Design review of a nanobody against Bacillus cereus acireductone dioxygenase

Target, acireductone dioxygenase: MAQIRIHEVNTRIENEVEVSKFLQEEGVLYEKWNISKLPPHLNENYSLTDENKAEILAVFSKEIADVSARRGYKAHDVISLSNSTPNLDELLINFQKEHHHTDDEVRFIVSGHGIFAIEGKDGTFFDVELEPGDLISVPENARHYFTLQDDRQVVAIRIFVTTEGWVPIY

Starting nanobody: QWQLVESGGGLVQAGGSLRLSCTASGFTLSNNLNGWYRQTAGNEREWVAFITSSGNINYADSVKGRFTISRDNAKNTVYLQMNSLKPEDTAVYYCATIIYRGYYFFSWGQGTPVTVSS

The two are predicted to dock like this:
């Protein structure tokens, strides 16, 4: 279950019902998908082949189709970040640049952890700390940035409105 | 232009067998991951089996040992051999292919109904 940290006051929301209500009020789509159906050879695998990426998408094809039908999403990929990723520190610096998009930014966490820092409707930032099984969609035009937790690794399905991907606006 | 057409569904008694076929036109199945999915009445669609471009195979636990997925590259066709059928296998069966073109895309067939009577 995702957890929330509100930046200015360093307050945490850890209760499942309160987290879901908070995200709904902020216009952030949040869902949990059944991660336990993931085959073992794909779990905690940060060296995925292109074939492995297709396998992950096949396992979650139903969930992807459902959310895509509701939100107009059309294209998908799978990314993997870990200490074996070339230039990881440089990538994280770039991901931490505050930005927004004209499209939803959608990620489903397969393995590892991620943190989205999102500007709330009142102008204050909050973290959404994501774990395997969490789907998040950051709405268009919400200012945000992304980073990793201390384990410095994540595998995520990314879901896009267009084949051009997400174009950051700084 | 890309099409997947399923066939081979029908009515069968419990304990019986059926073989489903899915033929692609407009693209080559063997370059992609091919899968079978099913949707029972009142339930969500679930994956059943898939075969990767390199030939690696995975099955859902509910069908392991009873179903076999295979592919005939010359006929551009993927099969699902369903043995020891149970009434709970009653569903509309769909084939799907995951195609890579800079991003991943899903192509779905129209479905073929399977009814397993007790």
């Amino acid at each position: 279950m995702a957890q929330i940290r509100i930046h200015e006051v360093n307050t945490r929301i850890e209760n499942e019902v309160e987290v879901s209500k908070f995200l709904q009020e902020e216009g952030v789509l949040y869902e949990k998908w059944n991660i336990s159906k993931l085959p073992p050879h794909l779990n905690e695998n940060y060296s995925l082949t292109d074939e492995n990426k297709a396998e992950i998408l096949a396992v979650f094809s139903k969930e992807i189709a459902d959310v895509s039908a509701r939100r107009g999403y059309k294209a998908h990929d799978v990314i993997s970040l870990s200490n074996s990723t070339p230039n990881l520190d440089e990538l994280l610096i770039n991901f931490q640049k505050e930005h927004h998009h004209t499209d939803d930014e959608v990620r489903f966490i397969v393995s590892g952890h991620g943190i989205f820092a999102i500007e709330g409707k009142d102008g204050t930032f909050f973290d959404v700390e994501l774990e395997p099984g969490d789907l998040i969609s950051v709405p268009e035009n919400a200012r945000h940035y992304f980073t990793l937790q201390d384990d410095r690794q994540v595998v995520a399905i990314r879901i896009f409105v267009t084949t051009e991907g997400w174009v950051p606006i700084y | 232009q890309w099409q997947l057409v399923e066939s081979g569904g029908g009515l069968v008694q419990a304990g019986g067998s059926l073989r489903l076929s899915c033929t692609a036109s407009g693209f080559t199945l063997s370059n992609n991951l091919n899968g079978w999915y099913r949707q029972t009445a009142g339930n969500e669609r679930e994956w059943v089996a898939f075969i990767t471009s390199s030939g690696n195979i995975n099955y859902a636990d509910s069908v392991k040992g009873r179903f076999t997925i295979s592919r005939d590259n010359a006929k551009n066709t993927v099969y699902l051999q369903m043995n020891s059928l149970k009434p709970e296998d009653t569903a509309v069966y769909y084939c799907a292919t995951i195609i890579y073109r800079g991003y991943y895309f899903f192509s779905w067939g129209q479905g073929t109904p399977v009814t397993v009577s007790s």

The site centred on a helical stretch of the target from Asp50 to Ile64. Acidic Asp50, Glu51 and Glu55 lay beside a nonpolar patch of Ala54, Leu57 and Ala58, with Ser61 further along and strand residues Ala75, His76, Asp77 and Phe160 nearby. The nanobody's CDR2 loop faced the glutamates, while CDR3 spanned helix and strands. All structures and mutation effects came from computational prediction, and none was measured.

Each design was compared with the baseline, the best sequence up to that point. All mutations were in the binder, and numbering is sequential along each chain.

1. The Tyr103 to Leu variant showed improved predicted binding. In CDR3, the tyrosine had rested against target Ala75 and Phe160. Leucine kept both and reached target Asp77, which binder Tyr104 stopped touching. A smaller aliphatic side chain may have fitted this strand surface better. This design became the baseline.

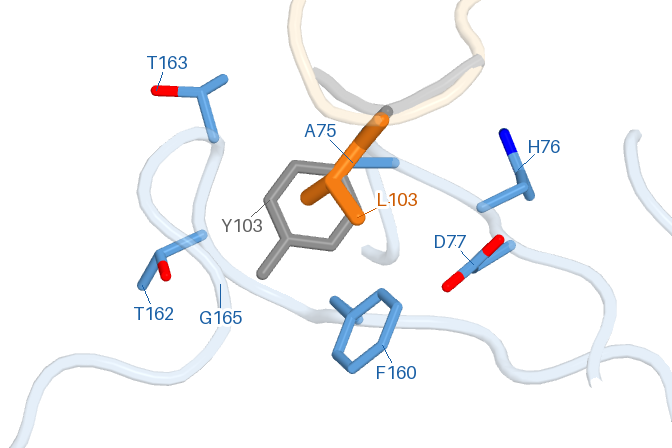
Tyr103 to Leu, with the old side chain in gray, the new in orange, and target residues including Ala75, Asp77 and Phe160 in blue. In every panel, a dashed line is a polar contact in that particular model; the discussion ignores those that don't recur across predictions.

2. Relative to the baseline, Leu33 to Val with Phe105 to Tyr was predicted to strongly disfavor complex formation. Leu33 in CDR1 had covered target Ala54, Glu55 and Ala58, and Phe105 in CDR3 had met target Ala75 and Thr163. The variant could not be placed reliably and was dropped. Valine may have been too short to reach the helix, but neither mutation was tested alone.

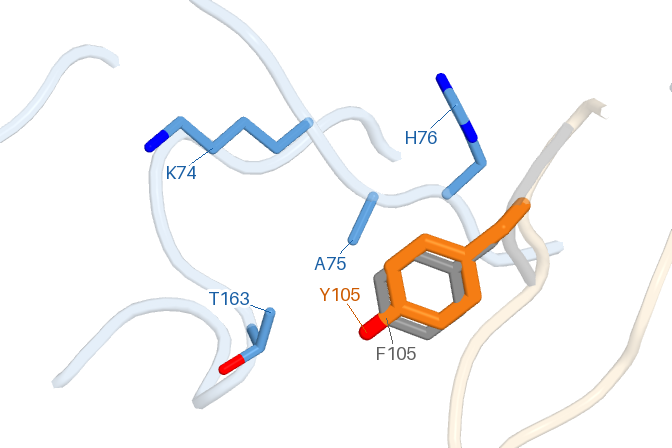
Phe105 to Tyr beside target Lys74, Ala75 and Thr163.

3. Put simply, Asn58 to His left the modelled binder sticking about as tightly as before. Histidine kept this CDR2 position's hydrogen bond to target Glu55 and added contact with target His41, while small contacts elsewhere came and went. Either polar side chain seemed adequate, and Asn58 stayed.

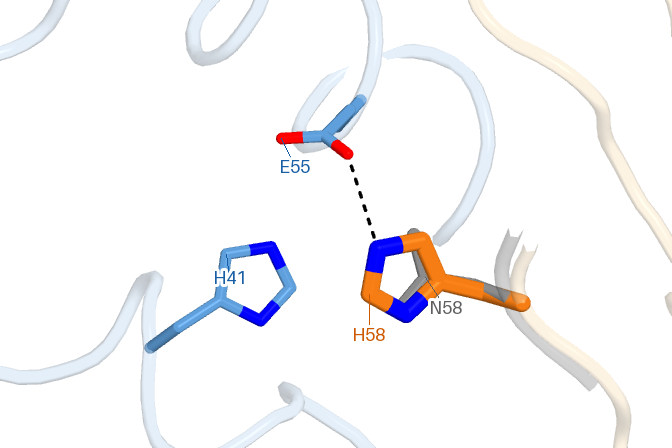
Asn58 to His with target His41 and Glu55.

4. For Thr52 to Ser, Ser54 to Lys and Leu103 to His, binding was expected to fall sharply. Binder Thr52 and Ser54 had both hydrogen-bonded to target Glu51, and Leu103 had lain on the target's strands. No dependable complex emerged, so the baseline stood. Crowding around Glu51 or added polarity against the strands could each have contributed.

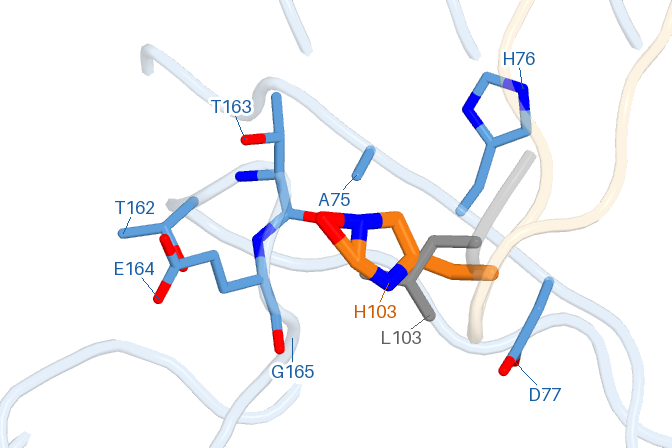
Leu103 to His near target Ala75, Asp77 and Thr163.

5. Introduced together, Asn56 to Gln and Tyr104 to Leu were a large setback for predicted binding. Asn56 had hydrogen-bonded to target Glu51. Tyr104 had packed against target Lys53, Ala54 and Leu57 and bonded to the backbones of target Asp50 and His76. Losing its ring and hydroxyl was a plausible cause, although the new arrangement was uncertain and Gln56 may have shared the blame. Neither was kept.

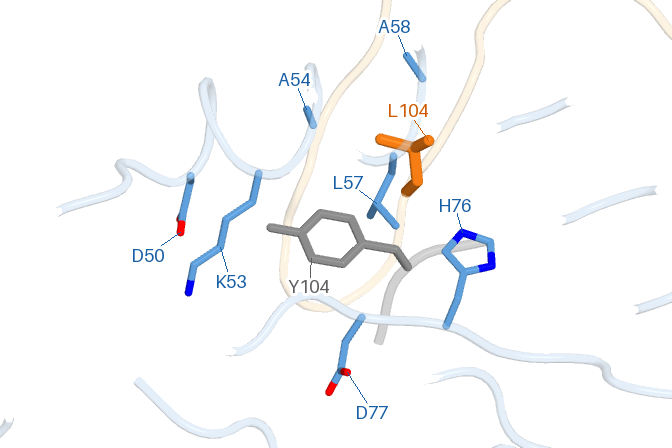
Tyr104 to Leu among target Asp50, Ala54, Leu57 and His76.

6. The Ile98 to Leu variant showed greatly reduced predicted binding and was set aside. Ile98 in CDR3 had sat on target Ala54, Leu57 and Ala58, whereas the leucine version found no convincing position. Because the two residues match in size and are both hydrophobic, the patch appeared sensitive to shape, perhaps preferring a branch close to the backbone.

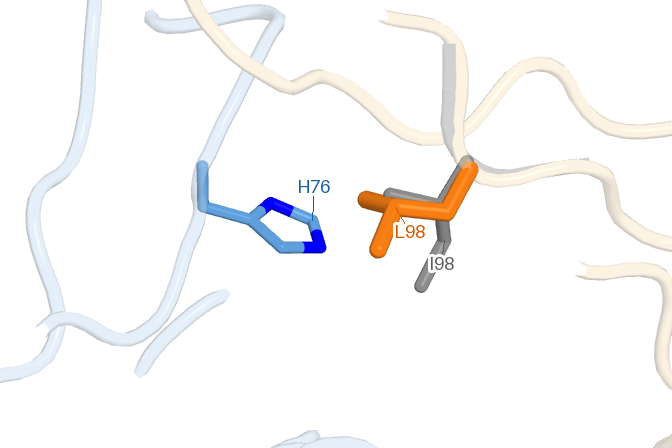
Ile98 to Leu near target His76, with the old binder superimposed on the new pose.

7. Against the same baseline, Ile98 to Asp seemed to heavily disfavor the modelled complex. No trustworthy contacts replaced those with the target's nonpolar patch. Burying a carboxylate there, close to several acidic residues, would probably have been costly. Ile98 was retained.

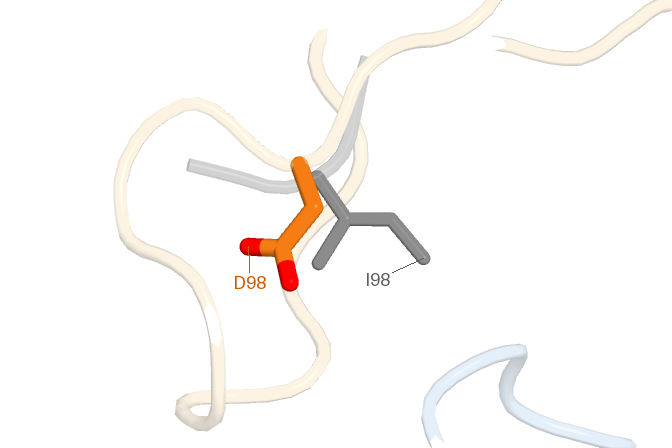
Ile98 to Asp, with the old binder overlaid on the new pose and no target residue near enough to draw.

8. Asn56 to Asp, Leu103 to Phe and Tyr104 to Trp made the binder stick far less tightly in the prediction. Its placement was unresolved, leaving only the old contacts as clues. Asp56 would have brought a negative charge toward target Glu51, and the larger rings may have crowded the surface around target His76 and Asp77. All three were discarded.

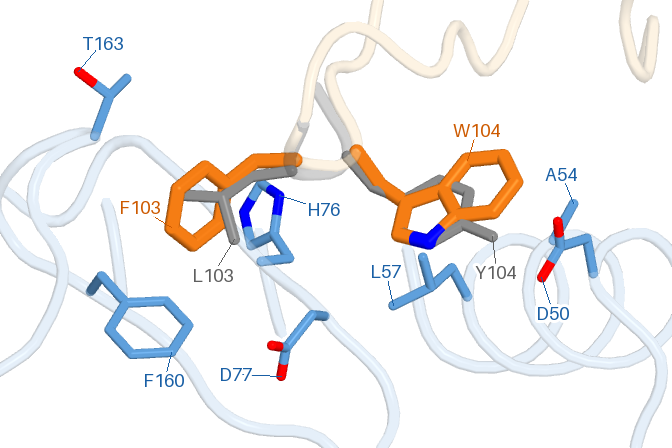
Tyr104 to Trp and Leu103 to Phe with target Leu57, His76, Asp77 and Phe160.

9. For Phe50 to Thr, Asn58 to His and Phe105 to Tyr, the model expected binding to fall steeply, and it gave no reliable interface. His58 had been neutral alone, which directed suspicion toward the other two. Threonine may have failed to replace the Phe50 ring over target Glu55 and Ala58, though Tyr105 could not be cleared. The baseline was unchanged.

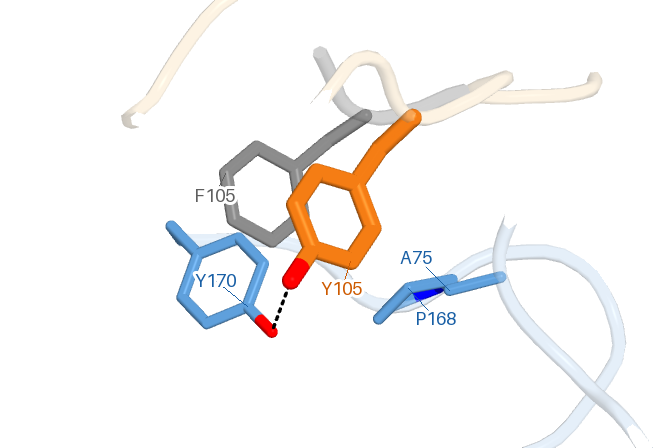
Phe105 to Tyr near target Ala75, Pro168 and Tyr170, with the old binder aligned to the new pose.

10. In combination, Asn56 to Lys, Tyr100 to Lys and Phe105 to Tyr were an improvement for predicted binding. Tyr100 in CDR3 had made no lasting contact, but Lys100 formed a salt bridge with target Asp50. Lys56 only grazed target Glu51, giving up a hydrogen bond, and Tyr105 kept target Ala75 but lost Thr163. Positive charge facing the acidic helix was a likely benefit, though no single mutation could be credited. All three entered the baseline, suggesting that Tyr105 alone had not sunk designs 2 and 9.

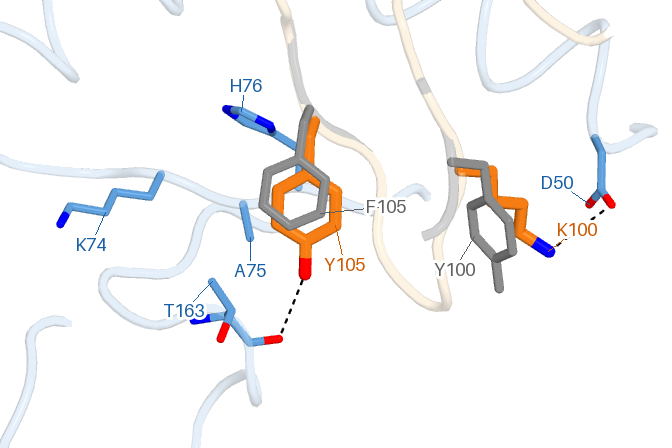
Phe105 to Tyr and Tyr100 to Lys with target Asp50, Lys74 and Ala75.

11. The variant with Thr52 to His and Ile98 to Val showed essentially unchanged predicted binding. His52 still lay against target Glu51 and Glu55, without threonine's hydrogen bond. Val98 preserved the contacts with target Ala54, Leu57 and Ala58, consistent with a preference for the beta branching that valine and isoleucine share. The pair was not adopted.

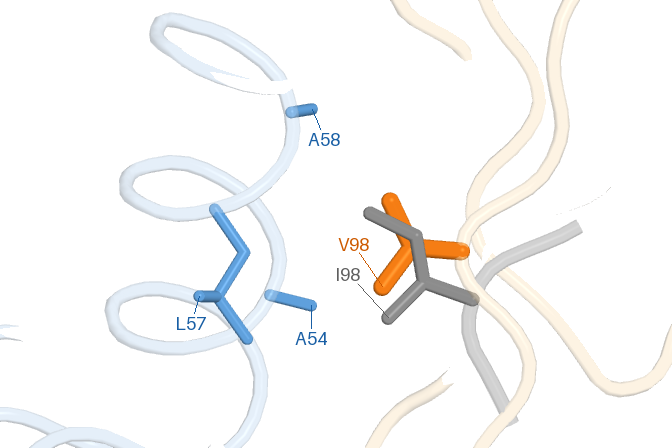
Ile98 to Val against target Ala54, Leu57 and Ala58.

12. Relative to the baseline, Thr52 to Asn with Phe106 to Ser seemed to favor the computed complex. Position 52 switched its hydrogen bond from target Glu51 to Glu55. In CDR3, Phe106 had packed against target Leu57, Ser61, Ile64 and His76, whereas serine hydrogen-bonded to His76. Binder framework residue Tyr37 also gained a bond to the backbone of target Ala58. Removing the ring may have let the binder settle better, but the two effects were inseparable. Both mutations were carried forward.

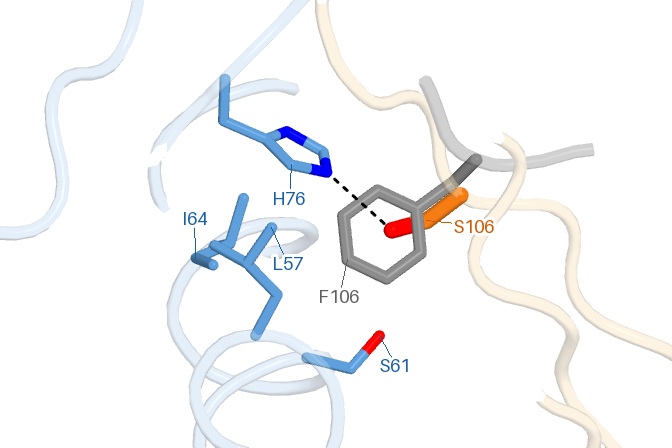
Phe106 to Ser with target Leu57, Ser61, Ile64 and His76.

13. Put simply, Asn52 to His and Ser106 to Gln were predicted to make the binder stick more tightly. Gln106 traded the hydrogen bond to target His76 for packing and bonded to both the side chain and backbone of target Ser61. His52 stayed against the target glutamates but lost the bond to Glu55. Glutamine's longer polar reach offered a reasonable, unproven explanation. This design became the baseline.

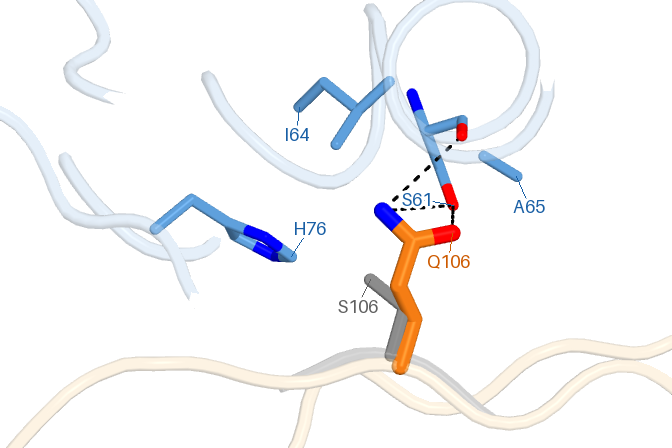
Ser106 to Gln with target Ser61, Ile64, Ala65 and His76.

14. For Tyr105 to Phe and Gln106 to Phe, binding was expected to drop a long way. Phe105 lost the contact that tyrosine had by then made with target Lys74. Phe106 touched target Leu57, Ser61 and Ile64 but gave up the hydrogen bonds to Ser61. Nonpolar packing appeared a poor substitute for those bonds, although either mutation could have contributed. Both were rejected.

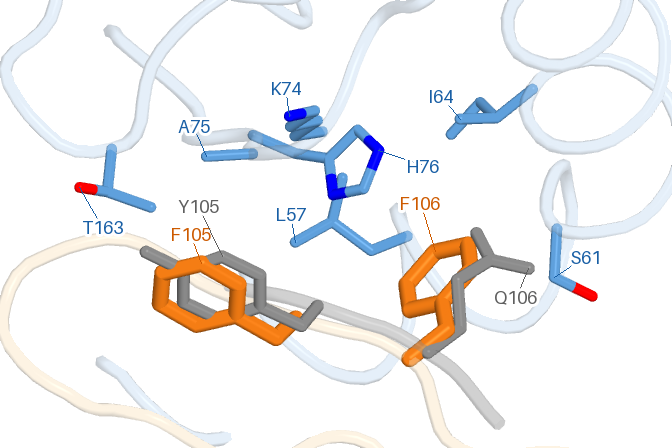
Gln106 to Phe and Tyr105 to Phe with target Ser61, Ile64, Lys74 and Ala75.

15. Introduced into this binder, Leu103 to Phe and Gln106 to Phe were a severe setback for predicted binding. Leu103 had fitted against target Ala75, Asp77, Phe160 and Thr163, and Gln106 had held target Ser61. With both rings present, no credible bound structure was obtained. Extra bulk and lost hydrogen bonds were both possible causes, and the baseline remained.

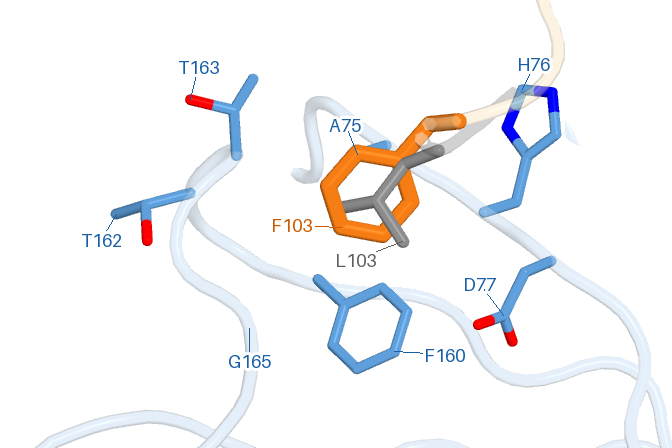
Leu103 to Phe near target Ala75, Asp77, Phe160 and Thr163.

16. The variant with His52 to Thr, Lys56 to Arg and Tyr105 to Phe showed reduced predicted binding and was not kept. Thr52 regained its hydrogen bond to target Glu51, and Arg56 formed a salt bridge with target Glu55. However, Phe105 lost target Lys74, and binder Gln106 lost its bond to the side chain of target Ser61. These mixed changes did not clearly explain the decline.

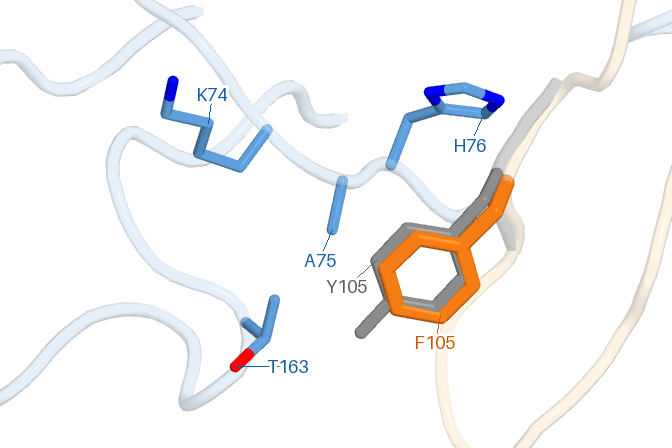
Tyr105 to Phe beside target Lys74, Ala75 and Thr163.

Design 13 was the best overall, with a confidently modelled interface and far better predicted binding than the start. It carried Thr52 to His, Asn56 to Lys, Tyr100 to Lys, Tyr103 to Leu, Phe105 to Tyr and Phe106 to Gln.

Final nanobody: QWQLVESGGGLVQAGGSLRLSCTASGFTLSNNLNGWYRQTAGNEREWVAFIHSSGKINYADSVKGRFTISRDNAKNTVYLQMNSLKPEDTAVYYCATIIKRGLYYQSWGQGTPVTVSS

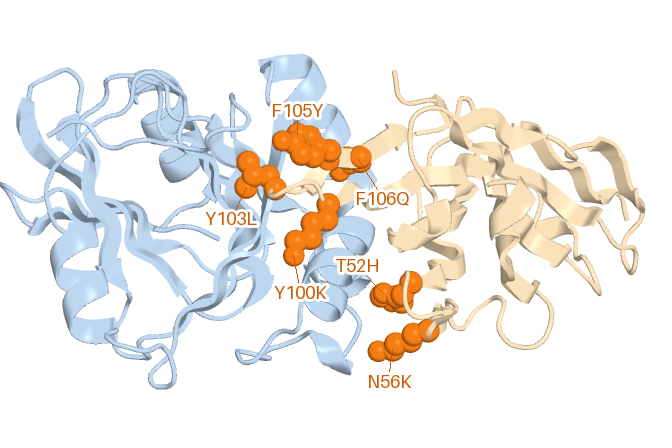
The final complex, with the target in pale blue, the binder in pale orange and side chains that differ from the start as orange spheres.

The predictions favored a closely fitted nonpolar core over target Ala54, Leu57 and Ala58. The clearest evidence was at binder position 98, where isoleucine or valine served but leucine and aspartate did not. Binder Leu33, Phe50 and Tyr104 completed this core and seemed worth preserving, although they were only changed alongside other residues. Against the target's strands, the preferred designs carried leucine at 103 and tyrosine at 105.

Around that core, the predictions favored polar partners: Lys100 facing target Asp50, Lys56 near target Glu51, a small hydrogen-bonding residue at binder position 54, and Gln106 reaching target Ser61. Binder positions 52 and 58 accepted more than one polar side chain. Mostly on the evidence of combined mutations, the choices to avoid were rings at 103, a return to phenylalanine at 106, smaller core residues at 33, 50 or 104, and negative charge facing the acidic helix.